Side-chain substitutions in a minibinder directed at a plastocyanin-like domain

A surface made largely of methionine, proline and exposed backbone poses a chemical problem: a binder must cover its nonpolar patches while accommodating the polar groups between them. Such a site, formed mostly by loops and edged with charged residues, was examined on a plastocyanin-like domain-containing protein from Burkholderiales. Every structure and binding outcome described here was computed, not measured.

Target sequence: MPAMASKPQGQTMPTPADPGNPASVGGPGAASAVSQTIRILADDKMRFSPDVVHVKPGETVRIVVVNQGQMRHELTIGVQSELVEHAKMMAAMPDMPNGEEPNMVAVAPQGRGELIWRFGQPGTVPFACTMPGHMQAGMIGRFIVD

Starting 63-residue binder: QRYFRSEGEFRRFIRALRRFLRRNFGDPFEGMSDELLFDLFRYSVNYDRKFREFKEDYFRRNQ

The predicted pose of the binder on its target:
């Protein structure tokens, strides 16, 4: 049963994975290896729906992000410290991200985009909107790899 | 050097920005610091029409 917690800012601790190691959060996946497609809605109330998604170890997932709002949003996957750093870099760059961020998808108002991701070992993989301020307003989520 | 000439100018702008955000998007940003909210504004202006229009209107009215 999905838990529909609003404004989750608490991070989970029970994972044995190394949260500072990019391999522990997975990496870009091949489209030919996709085993499931999921949809995550983003909105201007600073929420992802769902904000908790279960996936299997080693699974490659097509993540379709649908922006229902009037603000540009992003879904960026990574360890918490990298997500914070990404948002700071976005504030310093007036244009779109470099466009070569394999762990991020940017979604225009009322638009959609996708990210293909291969998950690794069991644990928790954070994601967030890295537009400046959106994480702090609660626009976060996580994948549970189990 | 600074985007505003004084602390007062900055805080006045932020109050206007908060009203704009509340009116257009609700209040998910209420607990945010003024400085972080300004970062949000600076970035959003480059991508969001409503933010650009707000910026243009504000600075036209406050010249």
């Amino acid at each position: 049963m999905p838990a529909m917690a609003s404004k989750p800012q608490g991070q989970t601790m029970p994972t044995p994975a190394d949260p500072g190691n990019p391999a522990s959060v997975g990496g870009p996946g091949a489209a030919s290896a996709v085993s499931q497609t999921i949809r995550i809605l983003a909105d201007d109330k600073m929420r992802f729906s769902p904000d908790v998604v279960h996936v299997k170890p080693g699974e490659t997932v097509r993540i379709v992000v649908v922006n229902q709002g009037q603000m540009r949003h992003e879904l960026t996957i990574g360890v918490q410290s990298e997500l914070v750093e990404h948002a700071k870099m976005m504030a310093a760059m007036p244009d779109m991200p470099n466009g070569e961020e394999p762990n991020m998808v940017a979604v225009a108002p009322q638009g959609r985009g996708e990210l293909i991701w291969r998950f690794g070992q069991p644990g928790t993989v954070p994601f967030a909107c890295t537009m400046p301020g959106h994480m702090q307003a609660g626009m976060i989520g996580r994948f549970i790899v189990d | 050097q600074r985007y505003f000439r004084s602390e007062g100018e900055f805080r006045r702008f932020i109050r206007a920005l908060r009203r704009f955000l509340r009116r257009n998007f609700g209040d998910p940003f209420e607990g945010m610091s003024d400085e972080l909210l300004f970062d949000l504004f600076r970035y959003s202006v480059n991508y969001d029409r409503k933010f650009r229009e707000f910026k243009e209107d504000y600075f036209r009215r406050n010249q």

Each variant was made from, and compared with, the best design at that point, termed the parent.

With glutamate in place of Pro28 and serine in place of Leu40, binding was predicted to be far looser. The binder's loop residue Pro28 had rested on target Lys45 and Met46, and Leu40, in its second helix, on target Pro132. No reliable pose emerged. Both substitutions reduced nonpolar surface, but their effects could not be separated.

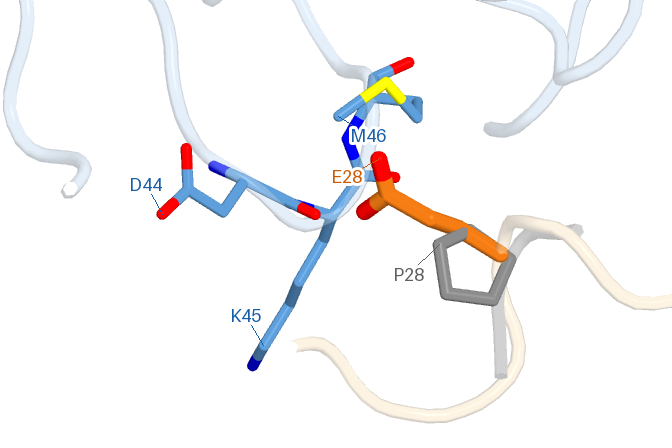
Glutamate in place of Pro28, overlaid on the parent's pose near target Asp44, Lys45 and Met46, with the old side chain gray, the new one orange and target residues blue. These views use one predicted model apiece and draw its polar contacts as dashes; only those that persist from model to model count as bonds in the text.

Given phenylalanine in place of Leu36, the variant was expected to fall far short of the parent. This second-helix leucine had lain against target Gly133 and Gln136, and without it the binder could not be placed with confidence. Glycine lets a partner approach the backbone closely, and a rigid ring may have suited that spot less well.

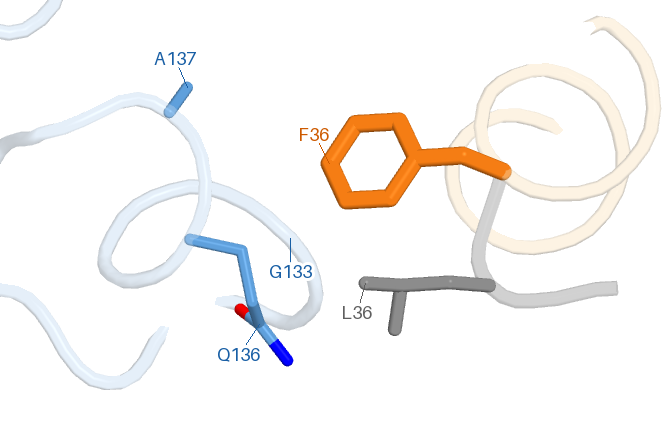
Phenylalanine in place of Leu36, with target Gly133, Gln136 and Ala137.

The binder was altered by threonine in place of Leu40, and its predicted grip tightened. Like leucine, threonine packed against target Pro132, but it also formed a hydrogen bond to that residue's backbone. Its pairing of a methyl group with a hydroxyl probably suited a proline ring beside an exposed carbonyl. Although binder Tyr47 lost its hydrogen bond to the backbone of target Met96, this variant became the parent.

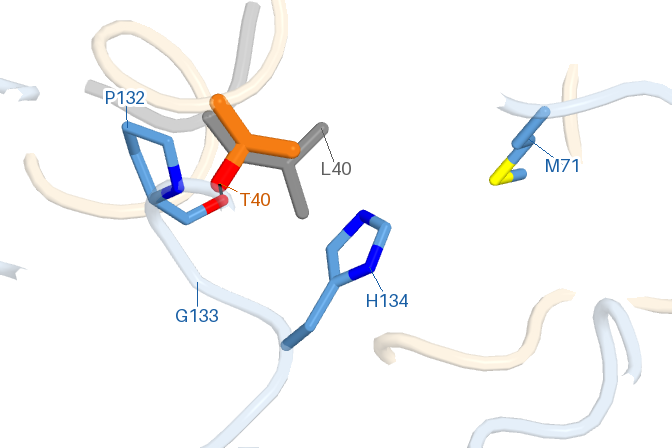
Threonine in place of Leu40, with target Met71, Pro132, Gly133 and His134.

When tyrosine was introduced in place of Thr40 and phenylalanine in place of Lys50, the prediction was much weaker binding. Thr40 had engaged target Pro132, while Lys50, in the binder's third helix, had leaned on target Gln70. No dependable pose remained. Tyrosine carries its hydroxyl much farther out and may have crowded the site, though the substitution at position 50 could also have contributed.

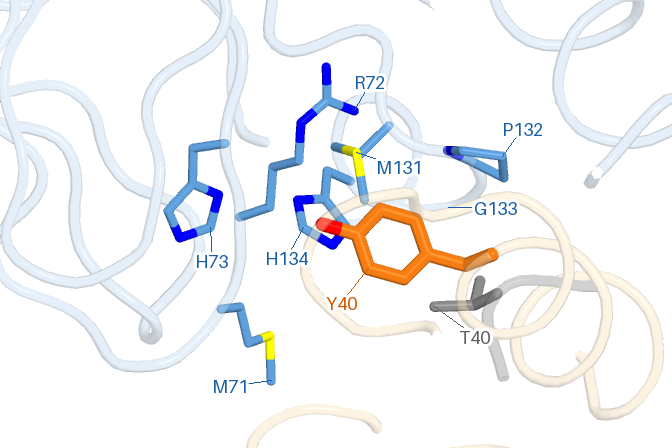
Tyrosine in place of Thr40, overlaid on the parent's pose near target Met71, Met131, Pro132 and His134.

With arginine in place of Leu21 and valine in place of Pro28, the variant was expected to bind far less well than the parent. Leu21, in the first helix, had only grazed target Met71, whereas Pro28 had sat on target Lys45 and Met46. The complex was not confidently modelled. A charge within the binder's helical packing or a less constrained loop could each have been responsible.

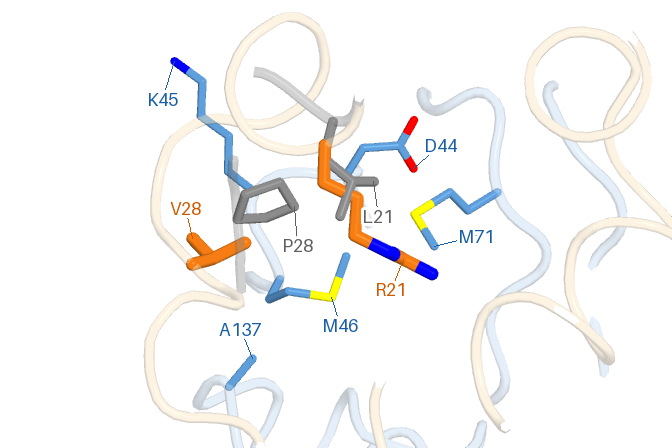
Arginine in place of Leu21 and valine in place of Pro28, with target Lys45, Met46 and Met71.

Aspartate was put in place of Thr40, and the modelled grip loosened sharply. Threonine had both packed on target Pro132 and bonded to its backbone, but the variant had no credible pose. Ionized aspartate cannot donate a hydrogen bond to a carbonyl, and burying its charge beside proline was probably costly.

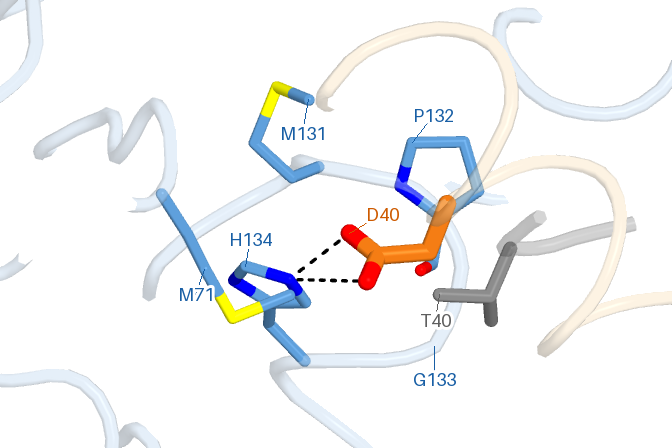
Aspartate in place of Thr40, with target Met131, Pro132, Gly133 and His134.

On introducing arginine in place of Leu36 and glycine in place of Asp39, we obtained much looser predicted binding. Arg36 merely brushed target Gln136 and no longer covered target Gly133. Gly39, also in the second helix, gave up the aspartate's contact with target Ala91. Binder Phe29 now reached target Gly133, but this apparently did not make up for the thinner packing along the helix.

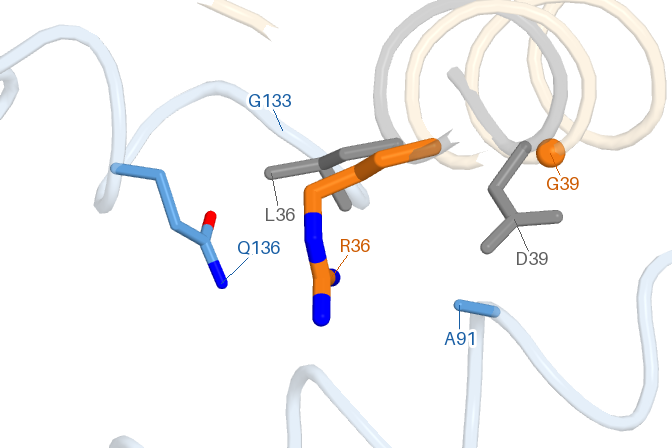
Arginine in place of Leu36 and glycine in place of Asp39, with target Ala91, Gly133 and Gln136.

Given alanine in place of Asp39 and arginine in place of Asn46, the variant was expected to surpass the parent. Ala39 kept the contact with target Ala91 without bringing a charge to that methyl group. Farther along the second helix, Asn46 had bonded to the backbone of target Pro94; the longer arginine reached the backbone of both Pro94 and Met96. Binder Tyr43 also gained a hydrogen bond to target Asn98. Either substitution could have supplied the benefit, and both were carried forward with Thr40 in the new parent.

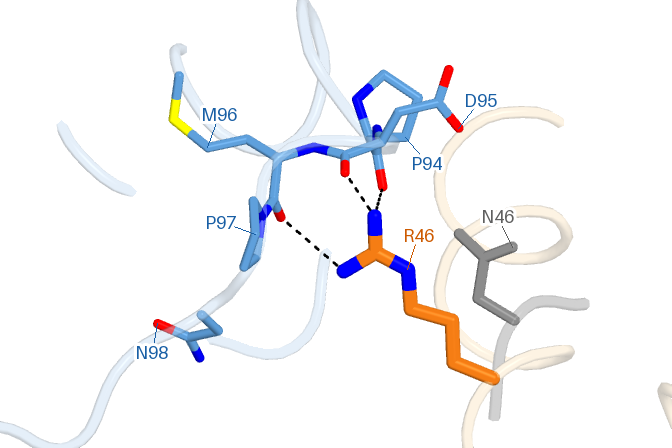
Arginine in place of Asn46, with target Pro94, Asp95, Met96 and Asn98.

The binder received phenylalanine in place of Leu21 and lysine in place of Arg46, and its computed grip weakened. Phe21 met target Met71 more fully than leucine had, Lys46 retained the backbone bonds to target Pro94 and Met96, and binder Pro28 gained contact with target Lys45. These contacts did not explain the decline.

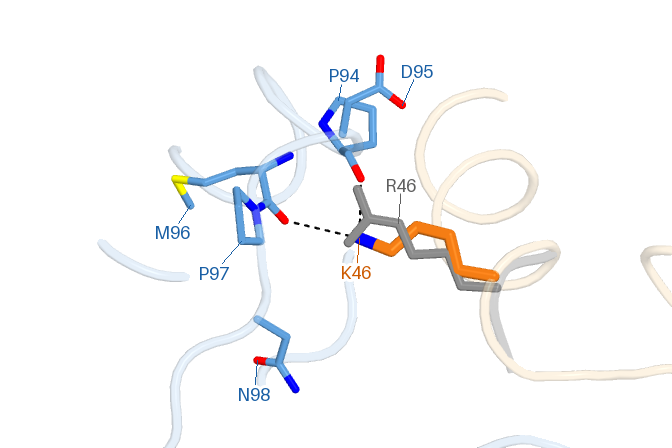
Lysine in place of Arg46, with target Pro94, Asp95 and Met96.

With leucine in place of Arg46 and asparagine in place of Tyr47, far looser binding was predicted. Leucine, whose side chain cannot donate hydrogen bonds, exchanged the backbone bonds to target Pro94 and Met96 for contact with target Asp95. Asn47 still lay against target Arg72, but the binder's adjacent loop residue Asp48 lost both its packing on target Met71 and its bond to the Arg72 backbone. Together, the substitutions seemed to have unseated this end of the helix.

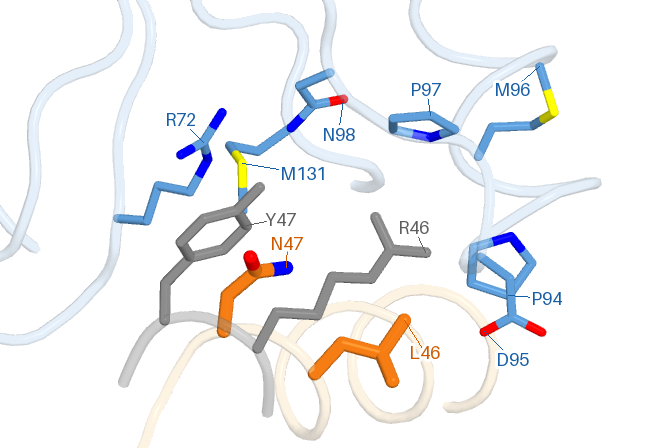
Leucine in place of Arg46 and asparagine in place of Tyr47, with target Arg72, Pro94, Asp95 and Met96.

Given serine in place of Thr40 and glycine in place of Arg42, the variant was expected to trail the parent by a wide margin. Serine preserved both kinds of contact with target Pro132. Glycine abandoned the arginine's packing on target Pro94 and its salt bridge with target Asp95, and binder Tyr43 shifted its hydrogen bond from target Asn98 to the backbone of target Met93. Losing Arg42 was the likelier cause, particularly as glycine also destabilizes helices, but neither substitution was tested alone.

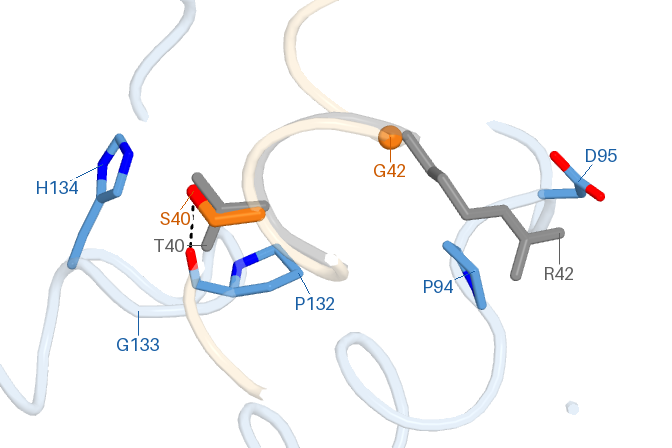
Serine in place of Thr40 and glycine in place of Arg42, with target Pro94, Asp95 and Pro132.

The binder was modified with lysine in place of Arg42 and isoleucine in place of Tyr43, and its predicted hold was greatly weakened. Tyr43, in the second helix, had nestled among target Met90, Pro94, Asn98, Met131 and Pro132 while bonding to Asn98. No convincing pose was found. Since lysine kept the charge that had paired with target Asp95, loss of the tyrosine ring and hydroxyl was the more plausible explanation, though an unproven one.

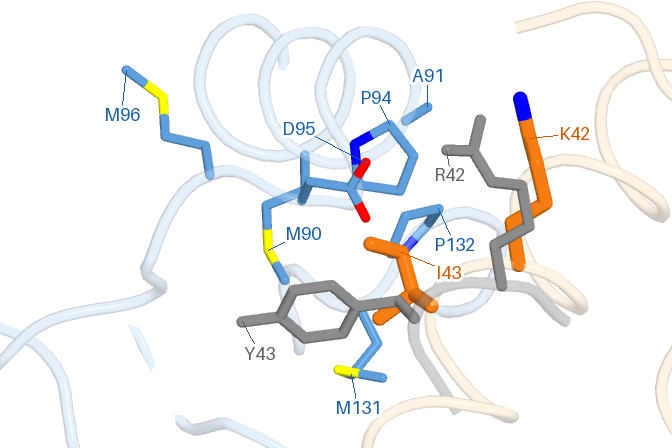
Lysine in place of Arg42 and isoleucine in place of Tyr43, with target Met90, Pro94, Asp95, Met131 and Pro132.

When phenylalanine was introduced in place of both Tyr3 and Leu36, computed binding was much looser. Position 3, in a loop, made no lasting contact with the target in either form. Phe36 kept the leucine's contacts with target Gly133 and Gln136 and added target Ala91, while binder Phe29 reached target Gly133. The added contacts did not account for the result, which nevertheless agreed with the earlier phenylalanine at position 36.

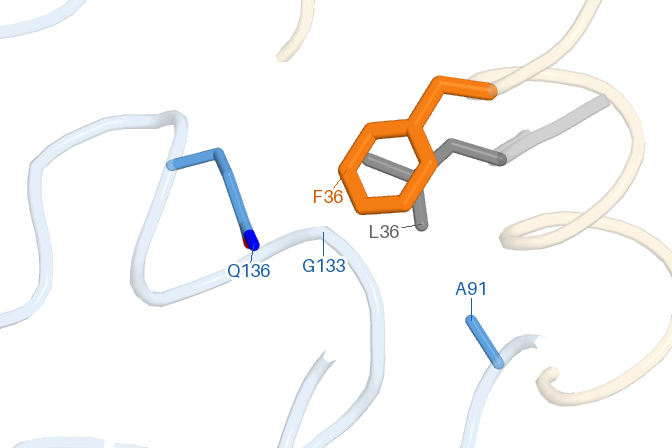
Phenylalanine in place of Leu36, with target Ala91, Gly133 and Gln136.

With glycine in place of Ala39 and leucine in place of Arg49, the variant was expected to fall short of the parent. Position 49, in the third helix, had no steady target contact before or after. Gly39 scarcely reached target Ala91, binder Leu36 lost target Gly133, and binder Tyr43 lost its bond to target Asn98. The alanine methyl may have helped seat the helix, although an effect of Leu49 was not excluded.

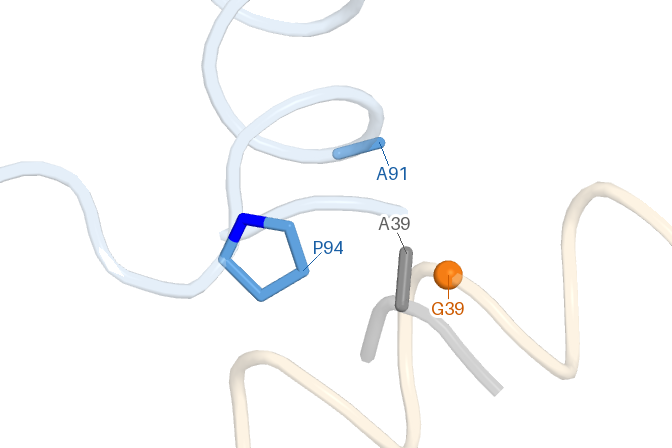
Glycine in place of Ala39, with target Ala91 and Pro94.

Arginine alone was placed at position 36 instead of leucine, and the predicted grip slackened markedly. The leucine had covered target Gly133 and Gln136, whereas the variant could not be positioned reliably. Taken with the phenylalanine variants, this suggested that the spot favored a moderately sized aliphatic side chain over a larger one, whether charged or aromatic.

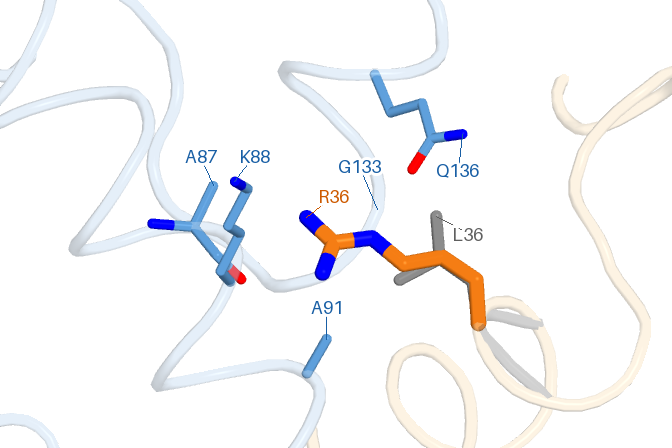
Arginine in place of Leu36, overlaid on the parent's pose near target Lys88, Ala91, Gly133 and Gln136.

Introducing tyrosine in place of Phe29 gave far weaker predicted binding. This loop phenylalanine had been lodged among target Met46, Met71, His134 and Ala137, and with tyrosine no trustworthy pose was obtained. The only addition was a hydroxyl, which presumably found too little room or no polar partner in that largely nonpolar pocket.

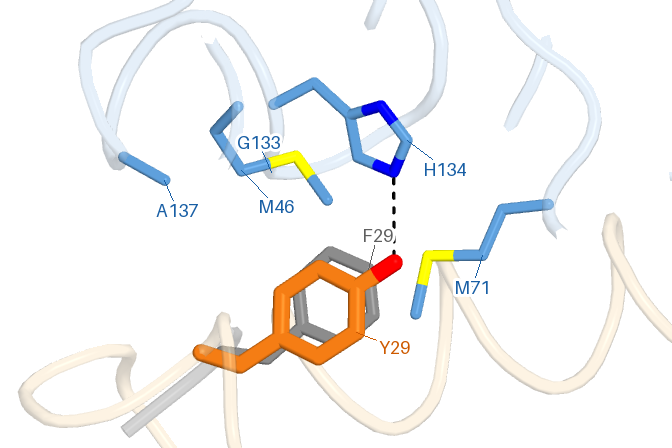
Tyrosine in place of Phe29, with target Met46, Met71, His134 and Ala137.

Given arginine in place of Met32 and lysine in place of Asp48, the variant was expected to bind far worse than the parent. Both positions lay in binder loops: Met32 had touched target Gly133, and Asp48 had packed on target Met71 and bonded to the backbone of target Arg72. The pose became uncertain. A new charge near Gly133 or a reversed charge beside Arg72 could each have been unfavorable.

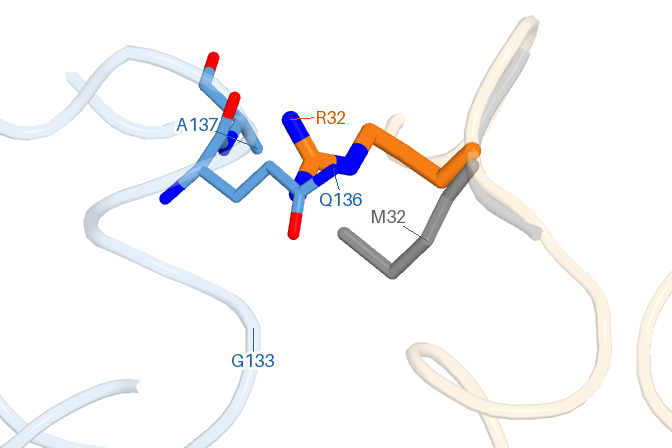
Arginine in place of Met32, overlaid on the parent's pose near target Gly133, Gln136 and Ala137.

The best design overall carried alanine in place of Asp39, threonine in place of Leu40 and arginine in place of Asn46, all in the second helix. It was predicted to bind far better than the starting design, with a confidently modelled interface.

Final binder sequence: QRYFRSEGEFRRFIRALRRFLRRNFGDPFEGMSDELLFATFRYSVRYDRKFREFKEDYFRRNQ

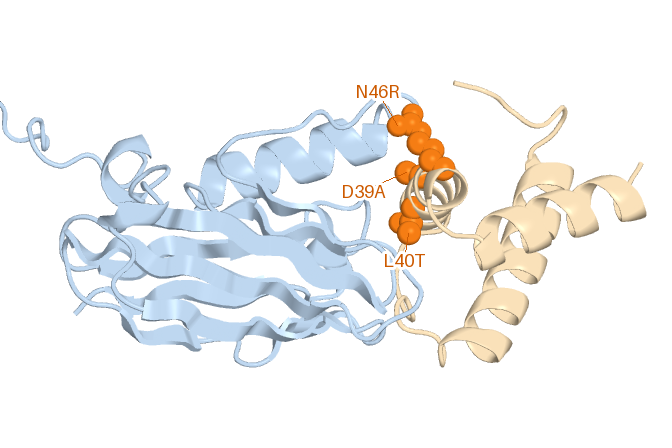
The final complex, with the target pale blue, the binder pale orange and the side chains that differ from the start as orange spheres.

The predictions favored a binder that covered this target's nonpolar patches and offered hydrogen-bond donors to its exposed backbone. Single substitutions gave the clearest evidence, supporting phenylalanine at binder position 29 in the pocket lined by target Met46 and Met71, leucine at 36 over target Gly133, and threonine at 40 against target Pro132.

Paired substitutions pointed less directly to alanine at binder position 39 facing target Ala91, arginine at 42 beside target Asp95, tyrosine at 43 between target Met90 and Met131, and arginine at 46 along the backbone of target Pro94 and Met96. Binder Phe25, Pro28, Met32, Tyr47, Asp48, Lys50 and Phe51 completed the modelled interface, much of it around target Met71. The predictions disfavored a hydroxyl on the ring at 29, aromatic bulk or positive charge at 36, negative charge at 40 and, more tentatively, glycine in the second helix.